# Editing a minibinder against a Pseudomonas Cro/CI family regulator

The target is a Cro/CI family transcriptional regulator from an unclassified Pseudomonas, possibly just one domain of it.

Target sequence: MNGIGRRLKYERIRLGFTQAQFGSVGGVATNAQAHYESGVRVPRADYFAGVAAAGADVMYVLSGGRSRPCGVALPEHERFFIESYRSLPGSGKHLIHQLLEMLCDERFVRCLMCHVQHVGSCGYDTQNAMSPD

Starting minibinder, 91 residues: DDSDKKLKKLLKKLKDKVKELKKVLKDAKKKGDYSDKTIKKIEKIEKEIDDILQDLVNLVGKKYGYSEKVRKNLMRVIKFIVDHLVIPAFQ

Co-folded model of the target and the binder:
Amino acid sequence: MNGIGRRLKYERIRLGFTQAQFGSVGGVATNAQAHYESGVRVPRADYFAGVAAAGADVMYVLSGGRSRPCGVALPEHERFFIESYRSLPGSGKHLIHQLLEMLCDERFVRCLMCHVQHVGSCGYDTQNAMSPD
Amino acid sequence: DDSDKKLKKLLKKLKDKVKELKKVLKDAKKKGDYSDKTIKKIEKIEKEIDDILQDLVNLVGKKYGYSEKVRKNLMRVIKFIVDHLVIPAFQ
Repeated sequence: MNGIGRRLKYERIRLGFTQAQFGSVGGVATNAQAHYESGVRVPRADYFAGVAAAGADVMYVLSGGRSRPCGVALPEHERFFIESYRSLPGSGKHLIHQLLEMLCDERFVRCLMCHVQHVGSCGYDTQNAMSPD
Repeated sequence: DDSDKKLKKLLKKLKDKVKELKKVLKDAKKKGDYSDKTIKKIEKIEKEIDDILQDLVNLVGKKYGYSEKVRKNLMRVIKFIVDHLVIPAFQ
């Protein structure tokens, strides 16, 4: 299933890597990385171990599932999103809310905003929630 | 005022392109078609979405006088949102 390639591309972009940089993290050449992202070739386990060490959510890449849809511990990509959201001025947060209402299922928006608000409102709980394992 | 109309137009354009991408992904999954032709089609739509997101950031950044740091953070947030909305979980 080629969903792996698409989710791999999104993880690379989220982490801020070029195909060359991300491929190097996974121990492969740029063209191999491009083939993985297009779905032409499925990566091996050692590749996934390498990109996981750089912060890629391998569970999401492989299965499409979120590790913790509303959880206590945040994967790095969810923490990155929450921190970026919190840094926005109120006008920017308002735009985000408009986007969510327009593009998303209402239940998903409520779950996401609950996750962002709980972590942001409870700074001490964020320390506990960010403990891996 | 004119920026508000332009914002609404960009948001509608984004919604339409997201809907188009969802259809293409759904059709590709149904057919099992992940050929180079289908991937290039997906990548083209993704590029168009990225361009719309950049236009949104530019518009809002100009309207409210955002610094480059704030514009970068806004782009990161909206790009992350679109990635979650466009590619639903397979489980």

The binder has three helices. Helix 3 lays L74, V77, I78 and I81 along a hydrophobic surface formed by target F81, L88, L95, I96, L99 and L100. Helix 1 covers neighbouring target M102 and L103, while Y66, in the loop before helix 3, hydrogen-bonds to target S91 and the backbone of target G92. Target residues are always identified as such; all others belong to the binder.

Every structure and binding verdict here is predicted by computer, not measured. Each mutant is built on the running best, initially the starting design, and compared with it.

## L14I, L25M and V60P

In helix 1, L14 rests on target L103 and L25 grazes target R6. In helix 2, V60 meets target L95.

This mutant is expected to be a weaker binder and is set aside. It cannot be placed reliably on the target, so its contacts are unknown. Proline lacks the backbone NH that a helix needs, making a distorted helix 2 one plausible cause.

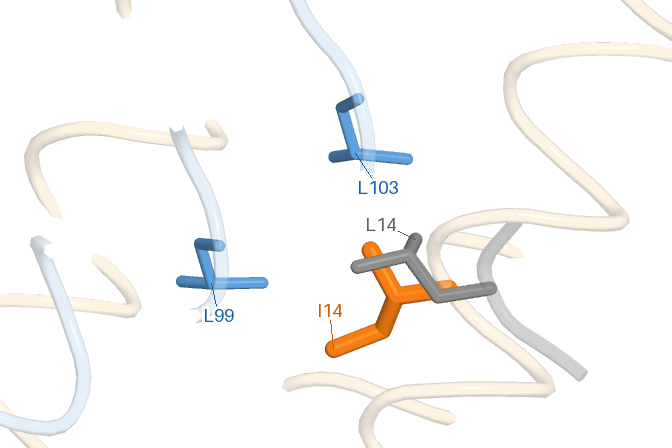
L14I is overlaid on the earlier pose near target L99 and L103, with the old side chain gray, the new one orange and target residues blue. Only one of the repeated predictions is pictured each time, with dashes for its possible hydrogen bonds; the text follows the consensus of the predictions, so the two can differ.

## N73Q and L85G

Both edits fall in helix 3, where N73 hydrogen-bonds to target S87 and L85 lies against target F108.

The pair is expected to give a stronger binder, which becomes the running best. The longer Q73 hydrogen-bonds to target S84, while G85 only skims target L103 and C104. The binder shifts, bringing V18 onto target L103, L74 onto target I96 and F80 onto target F108. Removing the leucine may let helix 3 settle better, though the new hydrogen bond could also be responsible.

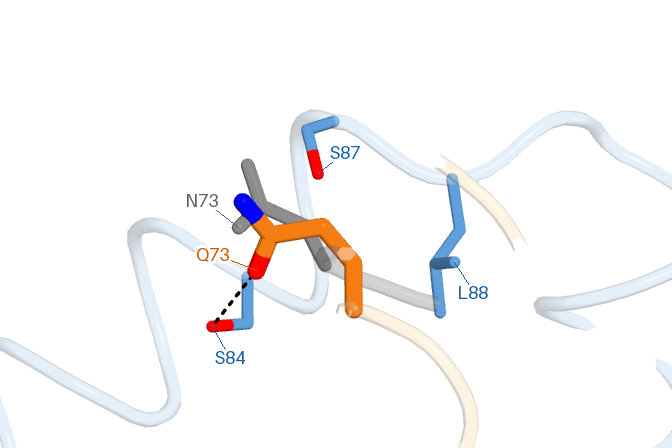
N73Q is shown with target S84, S87 and L88.

## K15R and F80L

K15 in helix 1 leans on target M102. F80 in helix 3 nestles among target H77, F81, F108 and L112.

A weaker binder is expected, so neither edit stays. R15 still meets target M102, but in a shifted pose L80 keeps only target F81. Leucine probably fills this largely aromatic pocket less well than a phenyl ring, and gains elsewhere, such as V82 on target L103, do not seem to compensate.

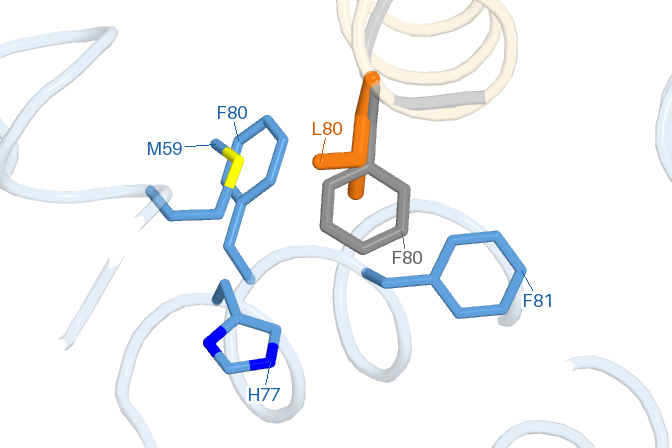
F80L appears with target M59, H77, F80 and F81, the old binder overlaid on the new pose.

## Y34F, F80L and P88K

Loop residue Y34 lightly brushes target A45, M59 and L62. F80 occupies its aromatic pocket, and P88, late in helix 3, just reaches target S67.

The mutant is expected to bind more weakly and is dropped. The binder moves, F34 has no lasting contact, and K88 forms a salt bridge with target D105. L80 touches target H77 and F80 but misses target F108 and L112. F80L is common to both of these setbacks, which suggests the ring matters, although it is never changed alone.

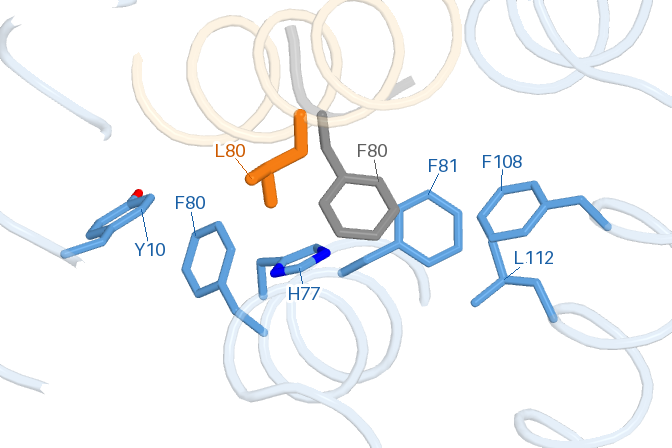
F80L is shown among target Y10, H77, F80, F81, F108 and L112.

## Y34D and L74P

Y34 makes only glancing contacts, whereas L74 in helix 3 sits against target L88, L95 and I96.

Here a much weaker binder is expected, and the running best stands. No dependable model of the complex emerges. Proline likely both removes central hydrophobic packing and bends the main binding helix; the aspartate's share is unknown.

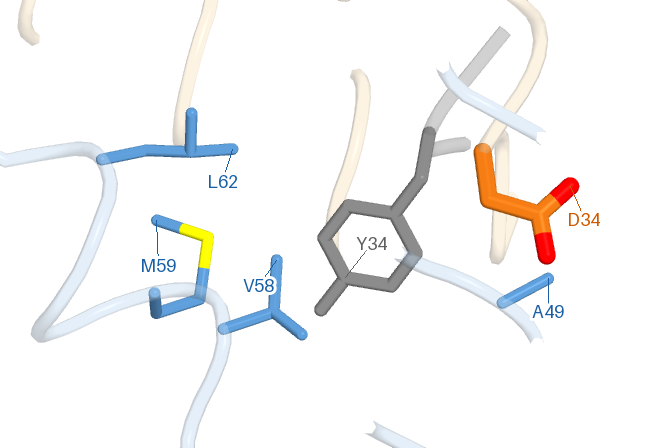
Y34D is overlaid on the earlier pose beside target A49, V58, M59 and L62.

## K47Q, V77A and Q91N

K47 in helix 2 has no regular partner, V77 in helix 3 contacts target F81, S84 and I96, and terminal Q91 grazes target S67.

This mutant is expected to be a stronger binder, and all three edits carry forward. Q47 meets target N2, A77 still reaches target F81 and I96, and N91 is free. Elsewhere, D36 meets target R44, and D83 forms salt bridges with target R6 and R7. Alanine may suit a tight spot while also favoring a helix more than valine does, but its effect is not isolated.

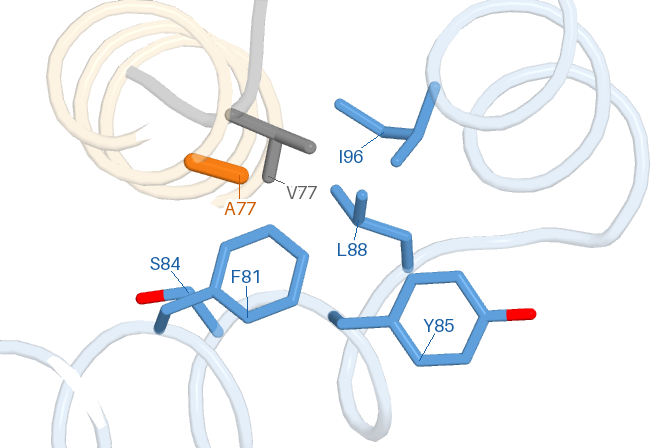
V77A is shown with target F81, S84, Y85, L88 and I96.

## Y66N, L74W and I78M

Y66 rests on target P89 and hydrogen-bonds to target S91 and G92. In helix 3, L74 touches target L88, L95 and I96, and I78 touches target L99.

Binding is expected to be far weaker, so the edits are discarded. N66 loses all the tyrosine's contacts. W74 adds target G92 and M78 keeps target L99, but A77 parts from target I96. The lost loop anchor, a bulky ring wedged under the helix, or both could explain the drop.

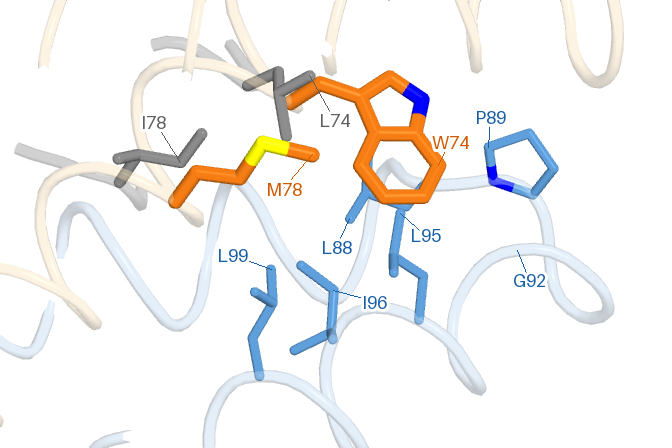
L74W and I78M appear with target L88, P89, G92, L95, I96 and L99.

## L14V, K40Y and V60W

L14 now contacts target M102 and L103. In helix 2, K40 skims target V42 and V60 lies on target L95.

Predicted binding is about the same, and the running best is kept. V14 retains only target L103, Y40 finds no partner, and W60 adds a hydrogen bond to the backbone of target S91 while keeping target L95. A small loss and a small gain may cancel.

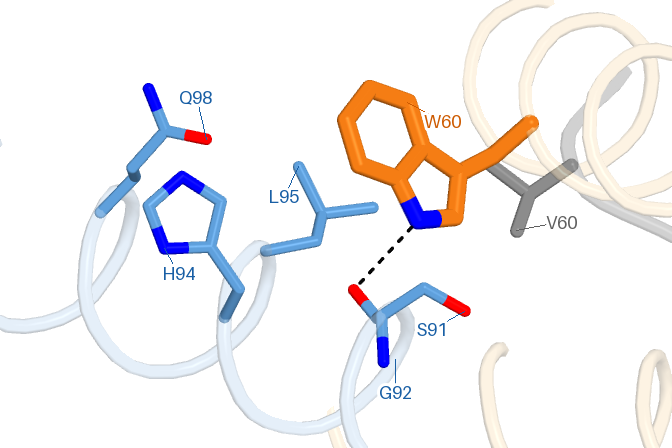
V60W is shown beside target S91, G92, H94, L95 and Q98.

## E46I, R76L and I81L

E46 in helix 2 forms a salt bridge with target R7. In helix 3, R76 lies against target F80, and I81 against target F81, I96 and L100.

This combination is expected to be a much weaker binder and goes no further. I46 loses the salt bridge, L76 merely brushes target S84, and I87 leaves target G65. L81 keeps the same partners, though its different branching may fit them less well. The lost contacts plausibly contribute, but no single edit can be blamed.

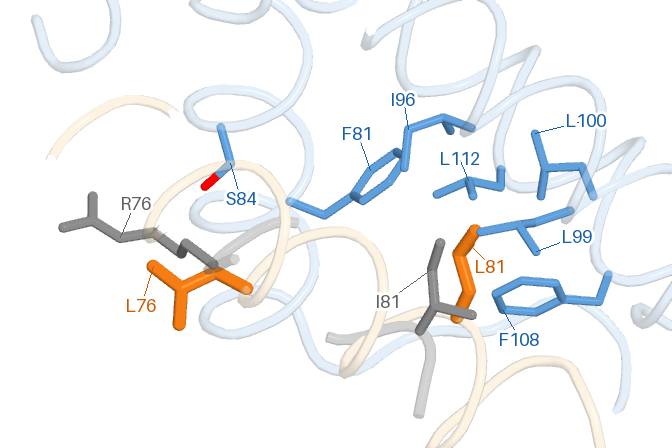
I81L and R76L appear with target F81, S84, I96, L99, L100, F108 and L112.

## K72R and V82A

Neither K72 nor V82, both in helix 3, touches the target consistently.

The mutant is expected to bind about as well as the running best, which remains in place. R72 stays free and A82 grazes target L103. As the pose adjusts, I81 gains target L103 while D36 loses target R44 and A45. Both edited positions seem to tolerate conservative changes.

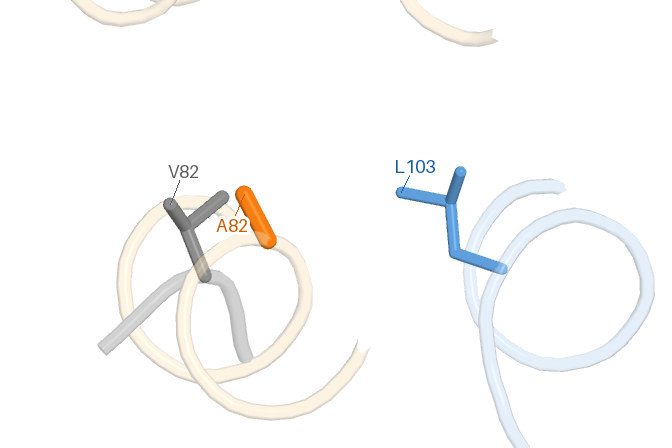
V82A is shown near target L103, with the old binder overlaid on the new pose.

## E46S, K79R and I87K

E46 pairs with target R7. In helix 3, K79 sits against the similarly charged target R6, and I87 contacts target S63 and G65.

Little change in binding is expected, and the edits are not adopted. S46 skims target L62, R79 has no stable contact, and K87 just reaches target R66 and R68. Both position 46 and D83 lose their salt bridges to target R7, suggesting that these pairings add little.

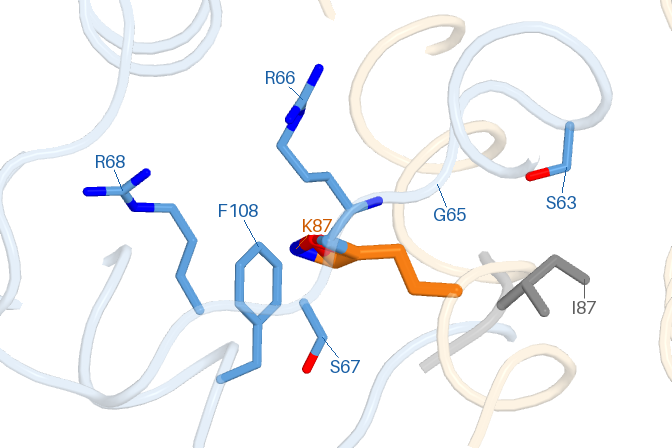
I87K appears with target S63, G65, R66, S67, R68 and F108.

## L11K, V82A and P88Q

L11 in helix 1 touches target M102. V82 has no regular partner, and P88 now brushes target D105.

A stronger binder is expected, and this mutant takes over as the running best. K11 lays its hydrocarbon stem on target L99 and M102 and hydrogen-bonds to target Q98. Q88 contacts target C104 and hydrogen-bonds to the backbone of target L103 and D105. Nearby, L14 gains target L99 and H84 gains target C104. A82 only grazes target L103 and appeared earlier in a neutral mutant, so the two new polar side chains are the likelier contributors.

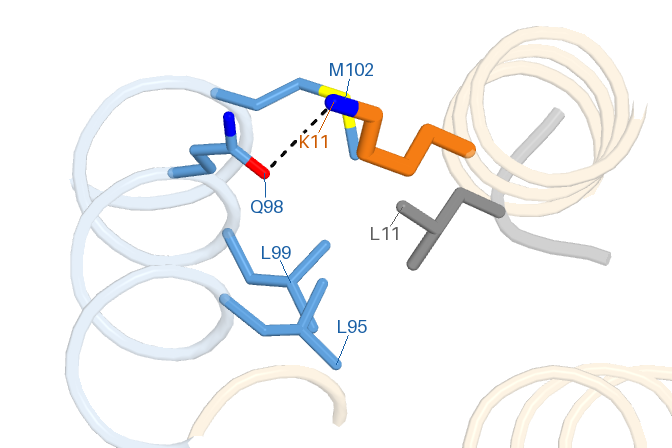
L11K is shown with target L95, Q98, L99 and M102.

## L14I and V60N

L14 now spans target L99 and L103, while V60 has only slight contact with target L95.

These edits are expected to weaken binding and are left behind. N60 rests on target L95, but both I14 and K11 lose target L99. Isoleucine's branch near the backbone may disturb helix 1 packing, and a polar amide is a poor match for leucine. Since a mutant carrying the similarly branched V14 was neutral, branching alone is a doubtful explanation.

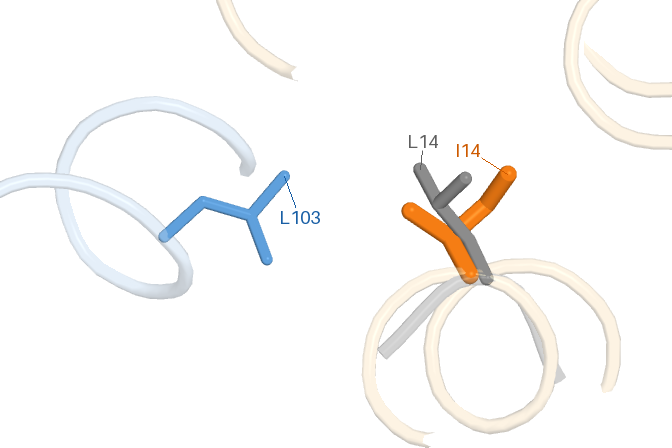
L14I appears beside target L103, with the old binder overlaid on the new pose.

## K30R, K79L and I81V

K30 in helix 1 and K79 in helix 3 have no lasting contacts. I81 is surrounded by target F81, I96, L99, L100 and L103.

The result is expected to be a weaker binder, leaving the running best unchanged. R30 stays free and L79 meets target R6, while V81 keeps only target L99 and L100. Valine is a carbon smaller than isoleucine and probably underfills this hydrophobic hollow.

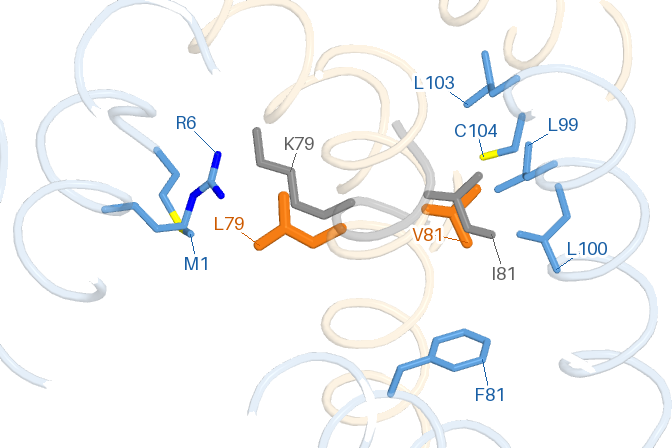
I81V and K79L are shown with target M1, R6, F81, L99, L100, L103 and C104.

## K15I and E43M

K15 contacts target M102, and E43 in helix 2 contacts target V42.

Weaker binding is predicted, and neither edit is kept. I15 adds target L103, and M43 moves to target Y10, I13 and R14. In this altered pose, Q88 loses its hold on target L103, C104 and D105. The new hydrophobic contacts may draw the binder away from a more useful arrangement.

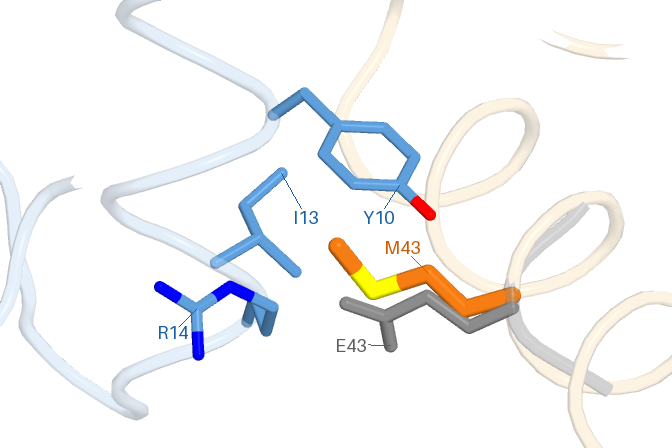
E43M appears with target Y10, I13 and R14, the old binder overlaid on the new pose.

## K11I and D83R

K11 hydrogen-bonds to target Q98 and lies across target L99 and M102. D83 in helix 3 now only skims target S63.

This mutant is expected to be a weaker binder and is passed over. I11 preserves the packing but cannot form the hydrogen bond, and R83 grazes target I13. The binder shifts, and Q88 loses target L103 and C104. This fits a preference for a polar tip at position 11, though the charge reversal at 83 may also matter.

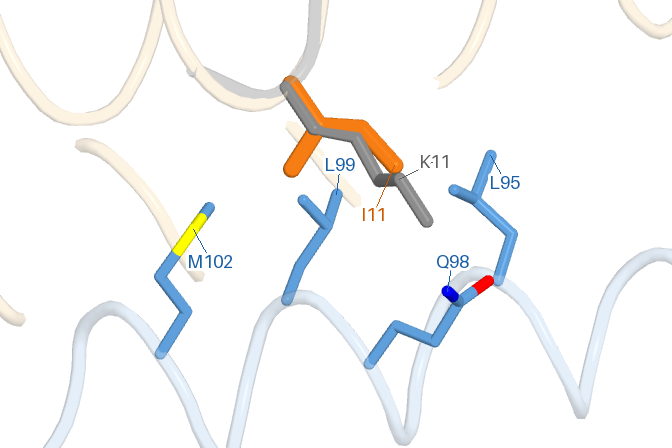
K11I is shown with target L95, Q98, L99 and M102, the old binder overlaid on the new pose.

## Y34E, E46R and L74Y

Y34 now rests on target V58 and L62, and E46 brushes target I4, L62 and S63. L74 still meets target L88, L95 and I96.

The expectation is a weaker binder, so the running best holds. In a changed pose, E34 forms a salt bridge with target K9, R46 hydrogen-bonds to the backbone of target L15, and Y74 to that of target G92. However, K11 and L14 both lose target L99. The new polar contacts apparently fail to repay the displaced packing.

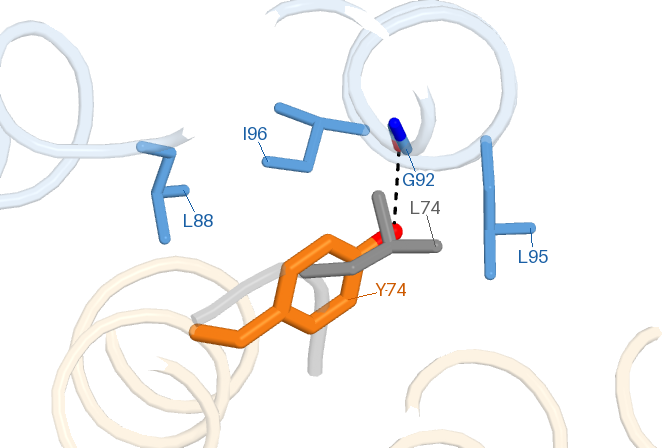
L74Y appears with target L88, G92, L95 and I96.

## K29D, E46D and L74K

K29 in helix 1 has no consistent partner, and E46 makes only light contacts. L74 sits among target L88, L95 and I96.

A far weaker binder is expected, and the mutant is set aside. No reliable pose is available to explain why. The likeliest cause is the cost of burying a lysine charge among hydrophobic side chains, perhaps compounded by aspartate's poor fit in helices.

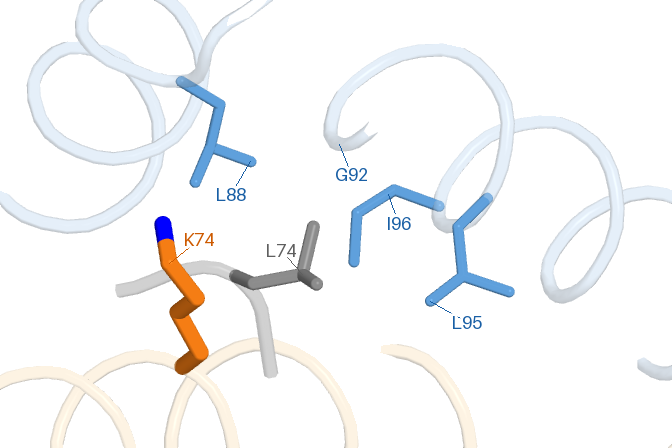
L74K is shown with target L88, G92, L95 and I96.

## The overall best design

The best design carries N73Q and L85G, then K47Q, V77A and Q91N, then L11K, V82A and P88Q. It is expected to be a much stronger binder than the start, and its interface is modelled with confidence.

Final sequence: DDSDKKLKKLKKKLKDKVKELKKVLKDAKKKGDYSDKTIKKIEKIEQEIDDILQDLVNLVGKKYGYSEKVRKQLMRAIKFIADHGVIQAFN

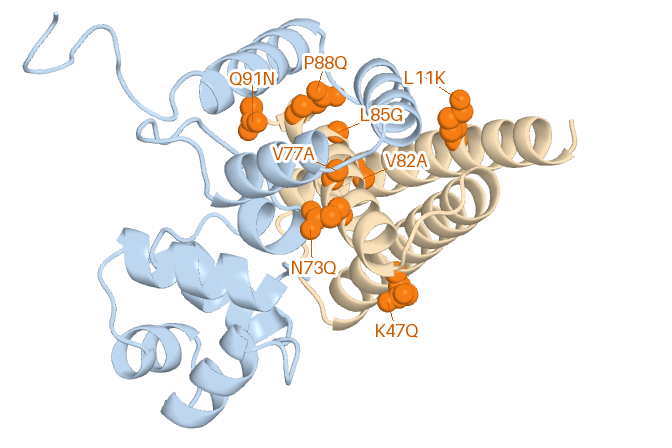
The whole final complex has the target in pale blue and the binder in pale orange, with side chains that differ from the start as orange spheres.

## What this target wants from a binder

The predictions favor a closely fitted hydrophobic face on helix 3, although the grouped edits make each preference an inference. That means leucine at 74 against target L88, L95 and I96, a small residue at 77, phenylalanine at 80 in the pocket around target F81 and F108, and isoleucine at 81 reaching from target F81 to target L103.

Around this core, they favor side chains that both pack and hydrogen-bond: K11 with target Q98, Y66 with target S91 and G92, Q73 with target S84, and Q88 with the backbone of target L103 and D105. R76 against target F80 and L14 across target L99 and L103 also look worth keeping.

The predictions disfavor introducing proline within the binding helices, charge or a large ring at 74, and smaller side chains at 66, 80 or 81. They also argue against adding peripheral salt bridges or hydrophobic contacts at the expense of the core packing and the hydrogen bonds around it.